# Reshaping a nanobody's contacts with a DUF2384 protein

The starting design was a nanobody that rested all three of its CDR loops against a DUF2384 domain-containing protein from Oxalobacteraceae.

Target sequence: MTSATASKIPLPELESAIETLAIQVFKMVQESGNPAGFDASSWVRHWIHLPLPALGGKTPASYLSSSEGRRFISNVLAMTQSGAYA

Starting nanobody: DVQLVESGGGSVQAGGSLRLSCAASGRTKFILNMAWFRQAPGKEREFVVAIKRNSGSTSYADSVKGRFTISVDNAKDTVYLQMNSLKPEDTAVYYCAAGLLWGVDEEWFQYWGLGTQVTVSS

Backbone model:
Amino acid sequence: MTSATASKIPLPELESAIETLAIQVFKMVQESGNPAGFDASSWVRHWIHLPLPALGGKTPASYLSSSEGRRFISNVLAMTQSGAYA
Amino acid sequence: DVQLVESGGGSVQAGGSLRLSCAASGRTKFILNMAWFRQAPGKEREFVVAIKRNSGSTSYADSVKGRFTISVDNAKDTVYLQMNSLKPEDTAVYYCAAGLLWGVDEEWFQYWGLGTQVTVSS
């Protein structure tokens, strides 16, 4: 096996998690600005594979295999929505 | 995948102005947040200002409000920092940062430039 699950074809549960996060991110963009032209699904697919310093350098994808991890990542997104922007 | 290159740093007298630029290249379409941080010798790096690319909303550190203005040219994937009424306390290396989320703390930024020196003499 490649580095365990480096497949380009996500599991059905992973796809469902991505869609749920995309809905959340779209609402965040809509509430914070102009969502026109924003591809939330593509954004989530890109974001979840990037190491995030707020996660100690781990990726959001590494949390998505469990419901607890998915809830945690949803909360991480929500924290940035409530930031100090004017 | 994203590179940030700062320019525009230099030396000025107190009360002067400088304009910094940060050009982003690579996979920039996913970047939603751009910011400036600064680090003076012997100090921790501190937040200066951030801008949400899709709305233009900004957040400024209290120490720079009214003197510094951030702007973005999305066609060029470039952000600018106009620094007016500069003080010796503004002397630092200024870093451009970019992230996919709208945090203002360093931990929300995945990409960083190498920095540009700003020196303000009294």

Nothing here was measured: every structure and every effect on binding came from computation. Numbering runs sequentially along each chain, without an antibody scheme.

CDR1 lay along the target helix carrying W43 and H46, while CDR2 met target S32 and Y85. CDR3 spread hydrophobic side chains between them, reaching target M28, W47 and T80. A script chose the substitutions, and we compare each mutant with the baseline, the best design up to that point.

## 1. F30→H and S59→V

Binder F30, in CDR1, lay against target S42, W43 and H46, and S59, in CDR2, against target Y85. Together, F30→H and S59→V yielded a far looser binder in the prediction, with no reliable placement on the target. Histidine is more polar than phenylalanine and valine bulkier than serine, but either could have been responsible.

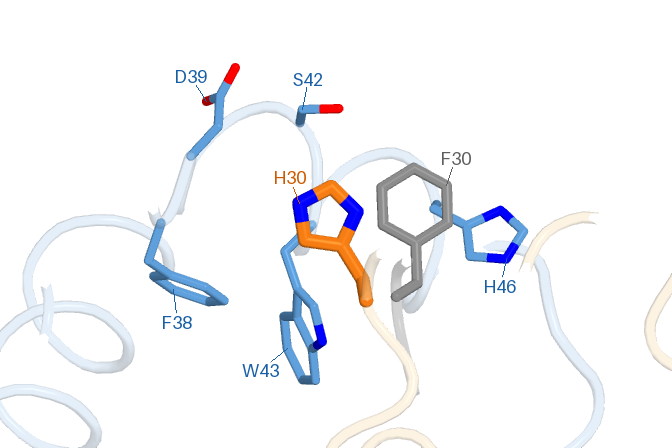
F30→H laid onto the earlier pose near target S42, W43 and H46, with the old side chain gray, the new orange and target residues blue. In every panel, a dashed line is a polar contact in that particular model; the description keeps to bonds found in a majority of the models.

## 2. L32→N

Binder L32, in CDR1, nestled against target F38 and W43. Introducing L32→N sharply lowered the predicted affinity, and the complex became uncertain. Asparagine is close to leucine in size, so the likely problem was a polar amide facing two aromatic rings.

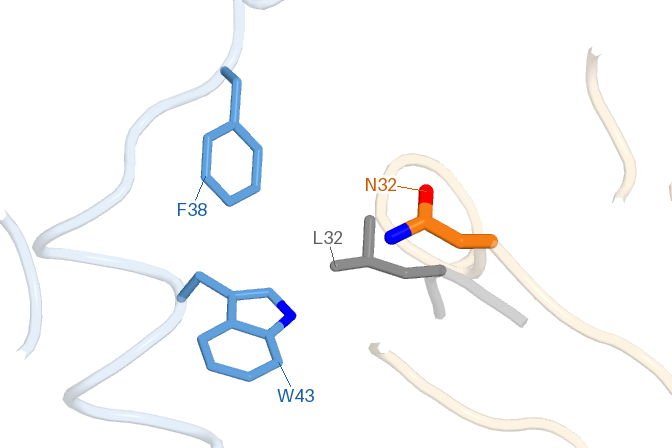
L32→N beside target F38 and W43.

## 3. F30→P, L101→I and Y111→W

This mutant changed binder F30 and two CDR3 residues: L101, which contacted target W43, W47, L77 and T80, and Y111, which grazed target H46 and L50. Predicted binding after F30→P, L101→I and Y111→W deteriorated greatly, leaving no trustworthy pose. Proline lacks both an aromatic ring and a backbone NH, making it a plausible culprit, though it was never tested alone.

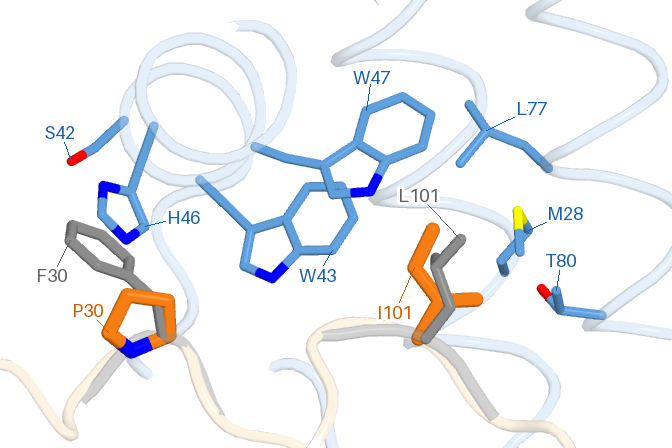
L101→I and F30→P laid onto the earlier pose, near target W43, H46, W47 and T80.

## 4. N54→R, W102→F and G103→S

Binder N54, in CDR2, only brushed target V29, G33 and N34. In CDR3, W102 covered target M28, V29, S32 and Y85, while G103 skimmed target T80 and Y85. For N54→R, W102→F and G103→S together, the prediction was improved binding, and this became the baseline.

Binder R54 hydrogen-bonded to the backbone of target N34 and A36 and leaned on F38. Binder F102 kept target M28 and S32, and S103 made little contact. Arginine's reach and hydrogen-bond donors suit an exposed loop backbone, although the gain belonged to the trio.

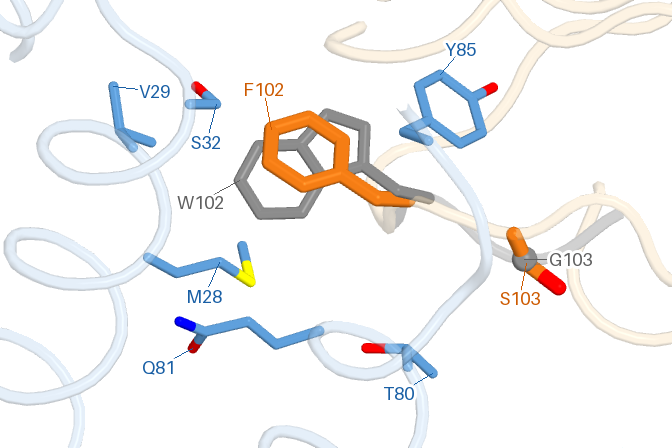
W102→F and G103→S among target M28, S32, T80 and Y85.

## 5. K52→S

Binder K52, in CDR2, stretched across target S32 and Y85. With K52→S, the complex was predicted to form far less readily, and no dependable pose emerged. Serine was probably too short to span those residues.

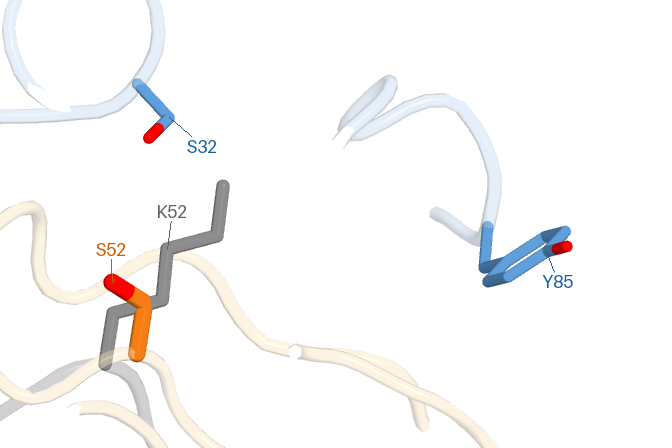
K52→S beside target S32 and Y85.

## 6. Y111→M

Binder Y111 sat at the rim, just reaching target L50. As a variant of the baseline, Y111→M was predicted to be about equally effective, and it was not kept. Methionine made no lasting contact, suggesting that this position contributed little.

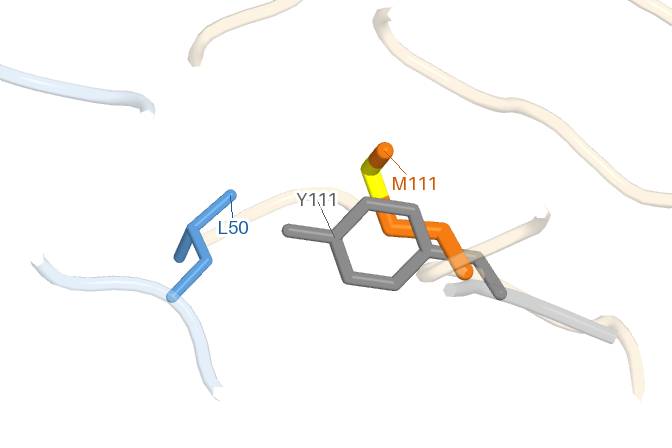
Y111→M near target L50.

## 7. F102→R

The ring of binder F102 rested on target M28 and S32. Applied to the baseline, F102→R yielded a looser binder in the prediction. Arginine lay against target Y85 instead, and binder F30, L100 and L101 each lost a contact. A charged group probably suited the patch around the methionine poorly.

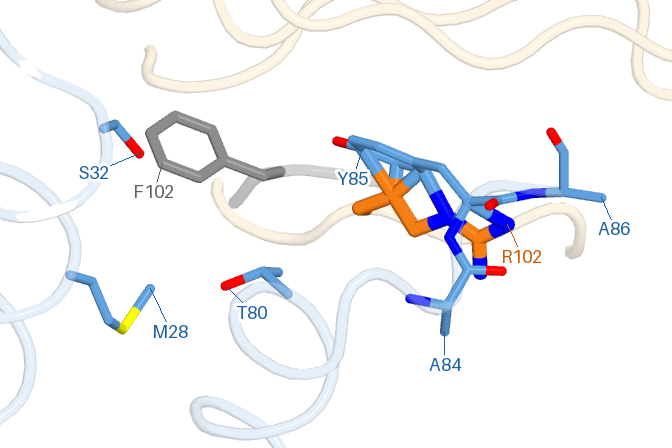
F102→R with target M28, S32 and Y85.

## 8. K52→N, F109→L and Y111→W

Binder K52 contacted target S32 and Y85, while CDR3 residues F109 and Y111 lightly touched target P53 and L50, respectively. Introducing K52→N, F109→L and Y111→W greatly lowered the predicted affinity, with no convincing complex. Shortening position 52 echoed the serine mutant, but the other substitutions may have contributed.

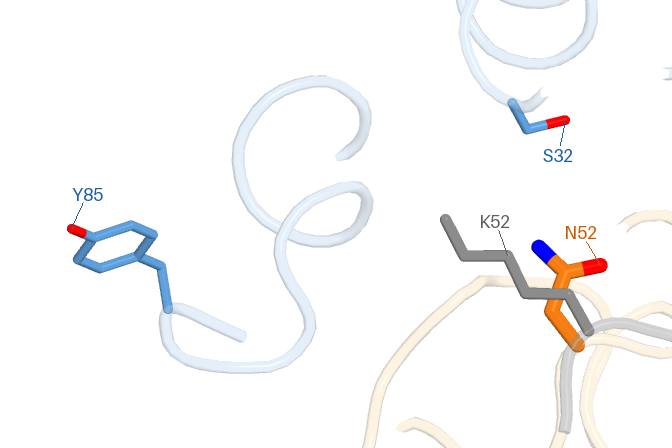
K52→N beside target S32 and Y85.

## 9. F30→Y

Besides its ring contacts with target S42, W43 and H46, binder F30 made a backbone hydrogen bond to W43. Predicted binding after F30→Y improved, and the substitution joined the baseline. Tyrosine kept all of these and added a hydrogen bond to target S42. The likely benefit was a new polar contact at no cost in packing.

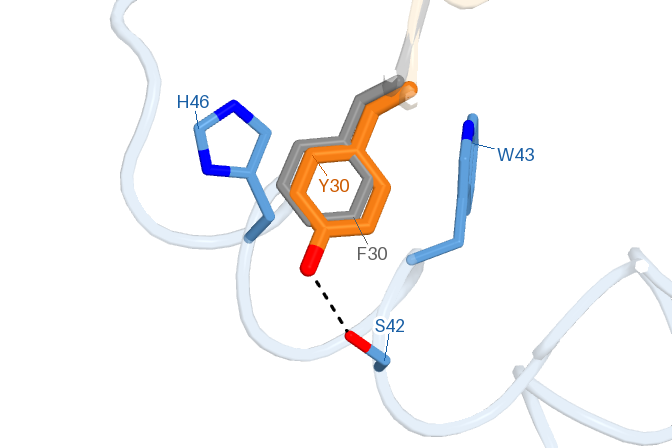
F30→Y against target S42, W43 and H46.

## 10. K52→R

In this baseline, binder K52 both lay against target Y85 and hydrogen-bonded to it. For K52→R, the prediction was weakened binding. Arginine touched target S32 and Y85 without those hydrogen bonds, and binder F102 lost target S32. Positive charge alone was evidently insufficient, perhaps because the broader tip fitted less well.

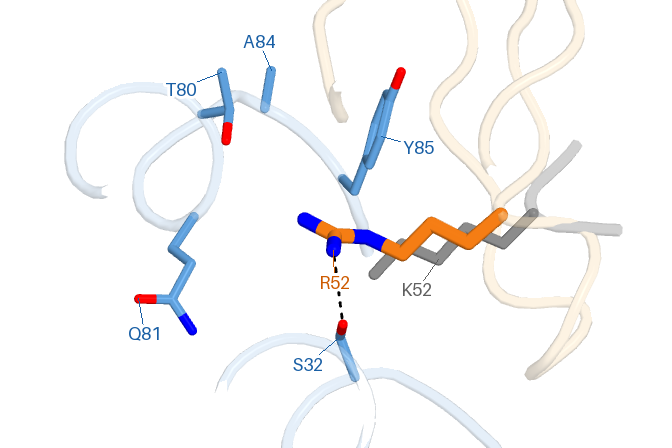
K52→R with target S32 and Y85.

## 11. W108→F

Binder W108, in CDR3, sat against target A54 and V76. With W108→F, the complex was predicted to form more readily, so the baseline took on this substitution. Phenylalanine contacted target L52, A54 and T80, and neighboring binder E107 gained target P53, although binder K52 lost a backbone hydrogen bond. The smaller ring may have let CDR3 settle closer to this target loop.

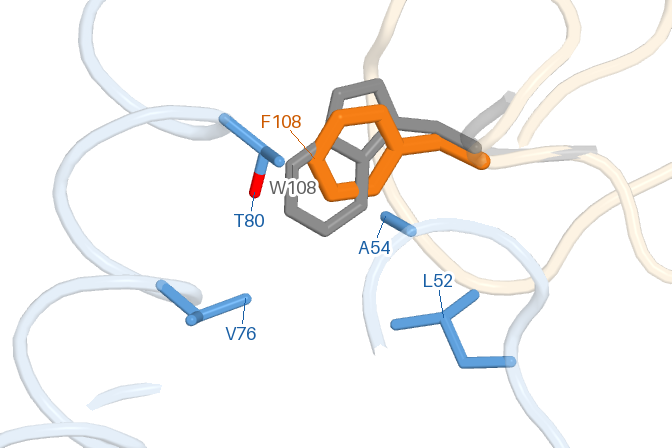
W108→F among target L52, A54, V76 and T80.

## 12. K52→W

Binder K52 now simply rested on target Y85. As a variant of the baseline, K52→W was a weaker predicted binder. Tryptophan packed against target S32 and hydrogen-bonded to it, but left Y85, and binder F102 again lost S32. As with arginine, a bulkier residue may have crowded its neighbor.

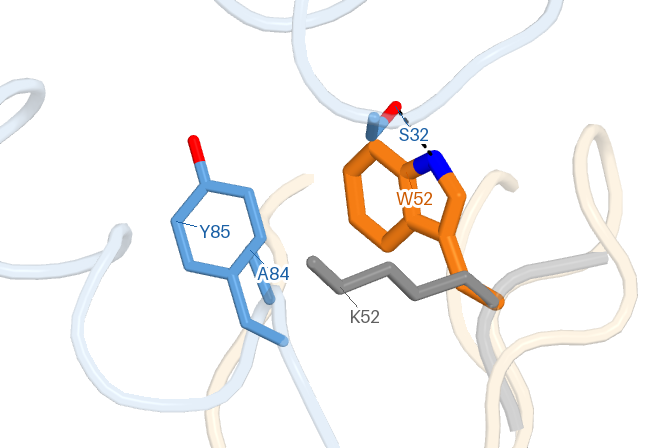
W replacing K at binder position 52 (K52→W), near target S32 and Y85.

## 13. I51→V

Binder I51, in CDR2, had only glancing contact with target Y85. I51→V yielded a binder predicted to be roughly equivalent, and the baseline stayed as it was. A backbone hydrogen bond to Y85 appeared, but an extra contact need not bring a net gain.

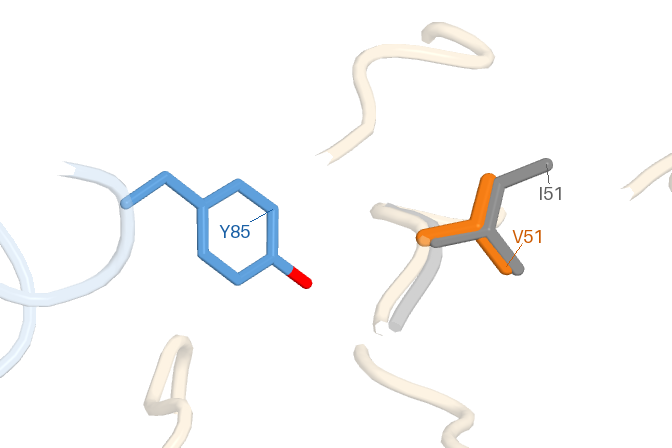
I51→V near target Y85.

## 14. N33→L and D105→L

Binder N33, in CDR1, hydrogen-bonded to target Y85, whereas D105, in CDR3, had no consistent partner. Introducing N33→L and D105→L raised the predicted affinity, and both were carried forward.

Binder L33 made no stable contact, but L105 settled against target Y85. Binder S103 gained target T80, while binder A50 lost Y85. Nonpolar cover for the tyrosine ring may have outweighed the lost hydrogen bond, though neither substitution was isolated.

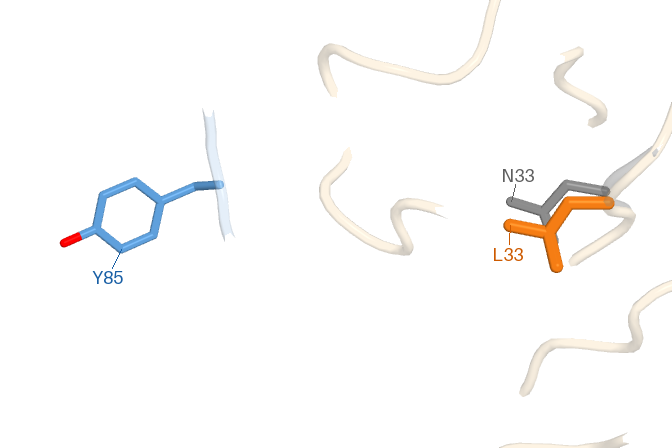
N33→L near target Y85.

## 15. Y30→F and F108→W

Binder Y30 hydrogen-bonded to target S42, and F108 contacted target L52, A54 and T80. Y30→F and F108→W restored the starting residues, and predicted binding deteriorated greatly. The bond to S42 vanished, and tryptophan returned to target A54 and V76. This agreed with the separate gains seen earlier at both positions.

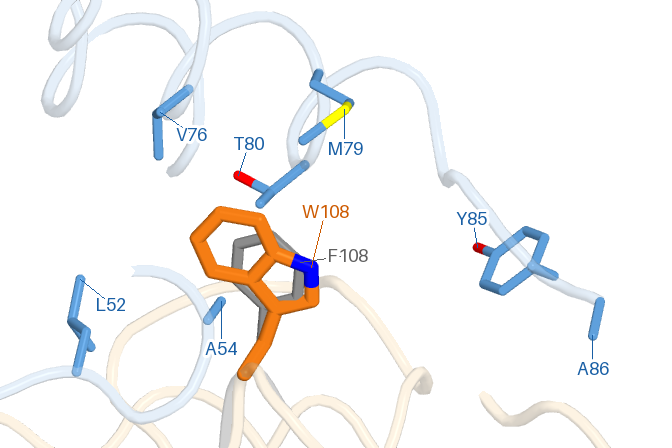
F108→W among target L52, A54, V76 and T80.

## 16. S103→N

Binder S103 lay against target T80. For S103→N, the prediction was essentially unchanged binding, and serine stayed. Asparagine hydrogen-bonded to the backbone of target M79 and, along with binder V104 and L105, touched target Q81. However, binder L101 and F108 lost target T80, so gains and losses may have canceled.

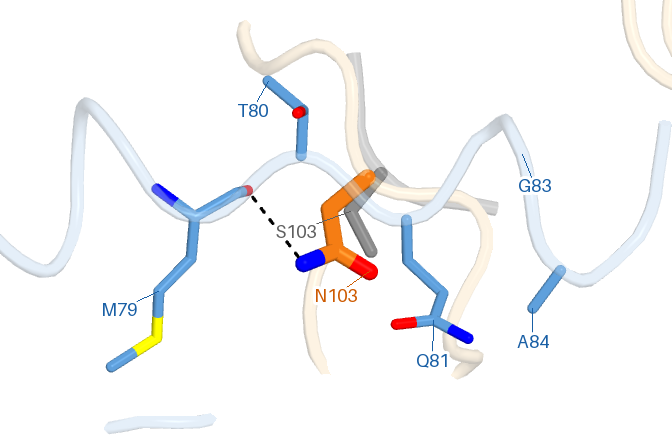
S103→N beside target M79, T80 and Q81.

## 17. R54→V

Binder R54 hydrogen-bonded to the backbone of target N34 and A36 and rested on F38. With R54→V, the complex was predicted to form far less readily. Valine touched only target G33. Its short side chain cannot donate hydrogen bonds, and this single substitution supported the idea that arginine anchored the target loop.

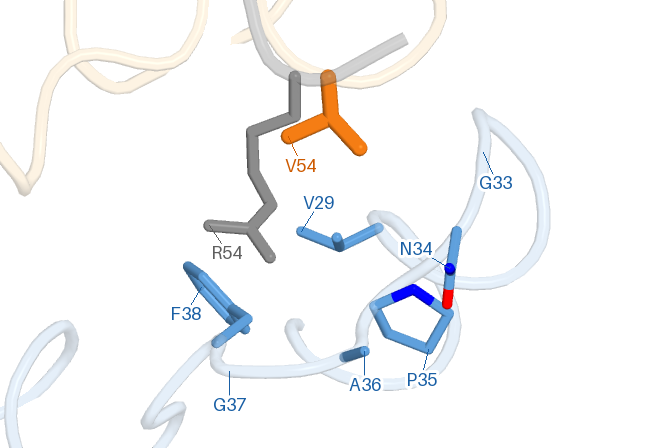
R54→V beside target G33, N34, A36 and F38.

## The resulting design

The best design was mutant 14, carrying F30→Y, N33→L, N54→R, W102→F, G103→S, D105→L and W108→F. It was predicted to bind far better than the start, with a confidently modelled interface.

Final nanobody: DVQLVESGGGSVQAGGSLRLSCAASGRTKYILLMAWFRQAPGKEREFVVAIKRRSGSTSYADSVKGRFTISVDNAKDTVYLQMNSLKPEDTAVYYCAAGLLFSVLEEFFQYWGLGTQVTVSS

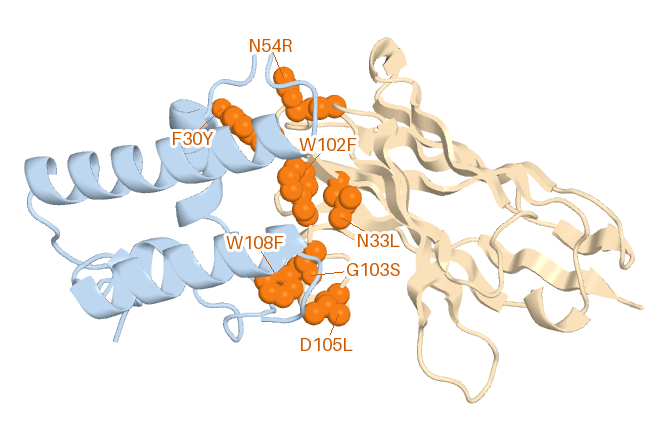
The final complex, with the target pale blue, the binder pale orange and side chains differing from the start as orange spheres.

## What this target wants

The predictions favored hydrophobic cover for the target's aromatic helix face. Binder L32, L100 and L101 gathered around target W43, with the latter two also on W47, and Y30 added a ring with a hydroxyl for target S42. In CDR3, they favored phenylalanine at 102 for target M28, and phenylalanine over tryptophan at 108 for target L52, A54 and T80. Leucine at binder 105 covered target Y85, though its benefit was seen only alongside L33.

In CDR2, they favored long side chains of particular shapes: arginine at 54 to hydrogen-bond with the backbone of target N34 and A36, and slender lysine at 52, near target S32 and Y85. Binder positions 51, 103 and 111 each tolerated a substitution without predicted gain.

The predictions argued against a polar amide at binder position 32, arginine at 102, a short nonpolar residue at 54, and anything tried in place of lysine at 52, especially the shorter side chains.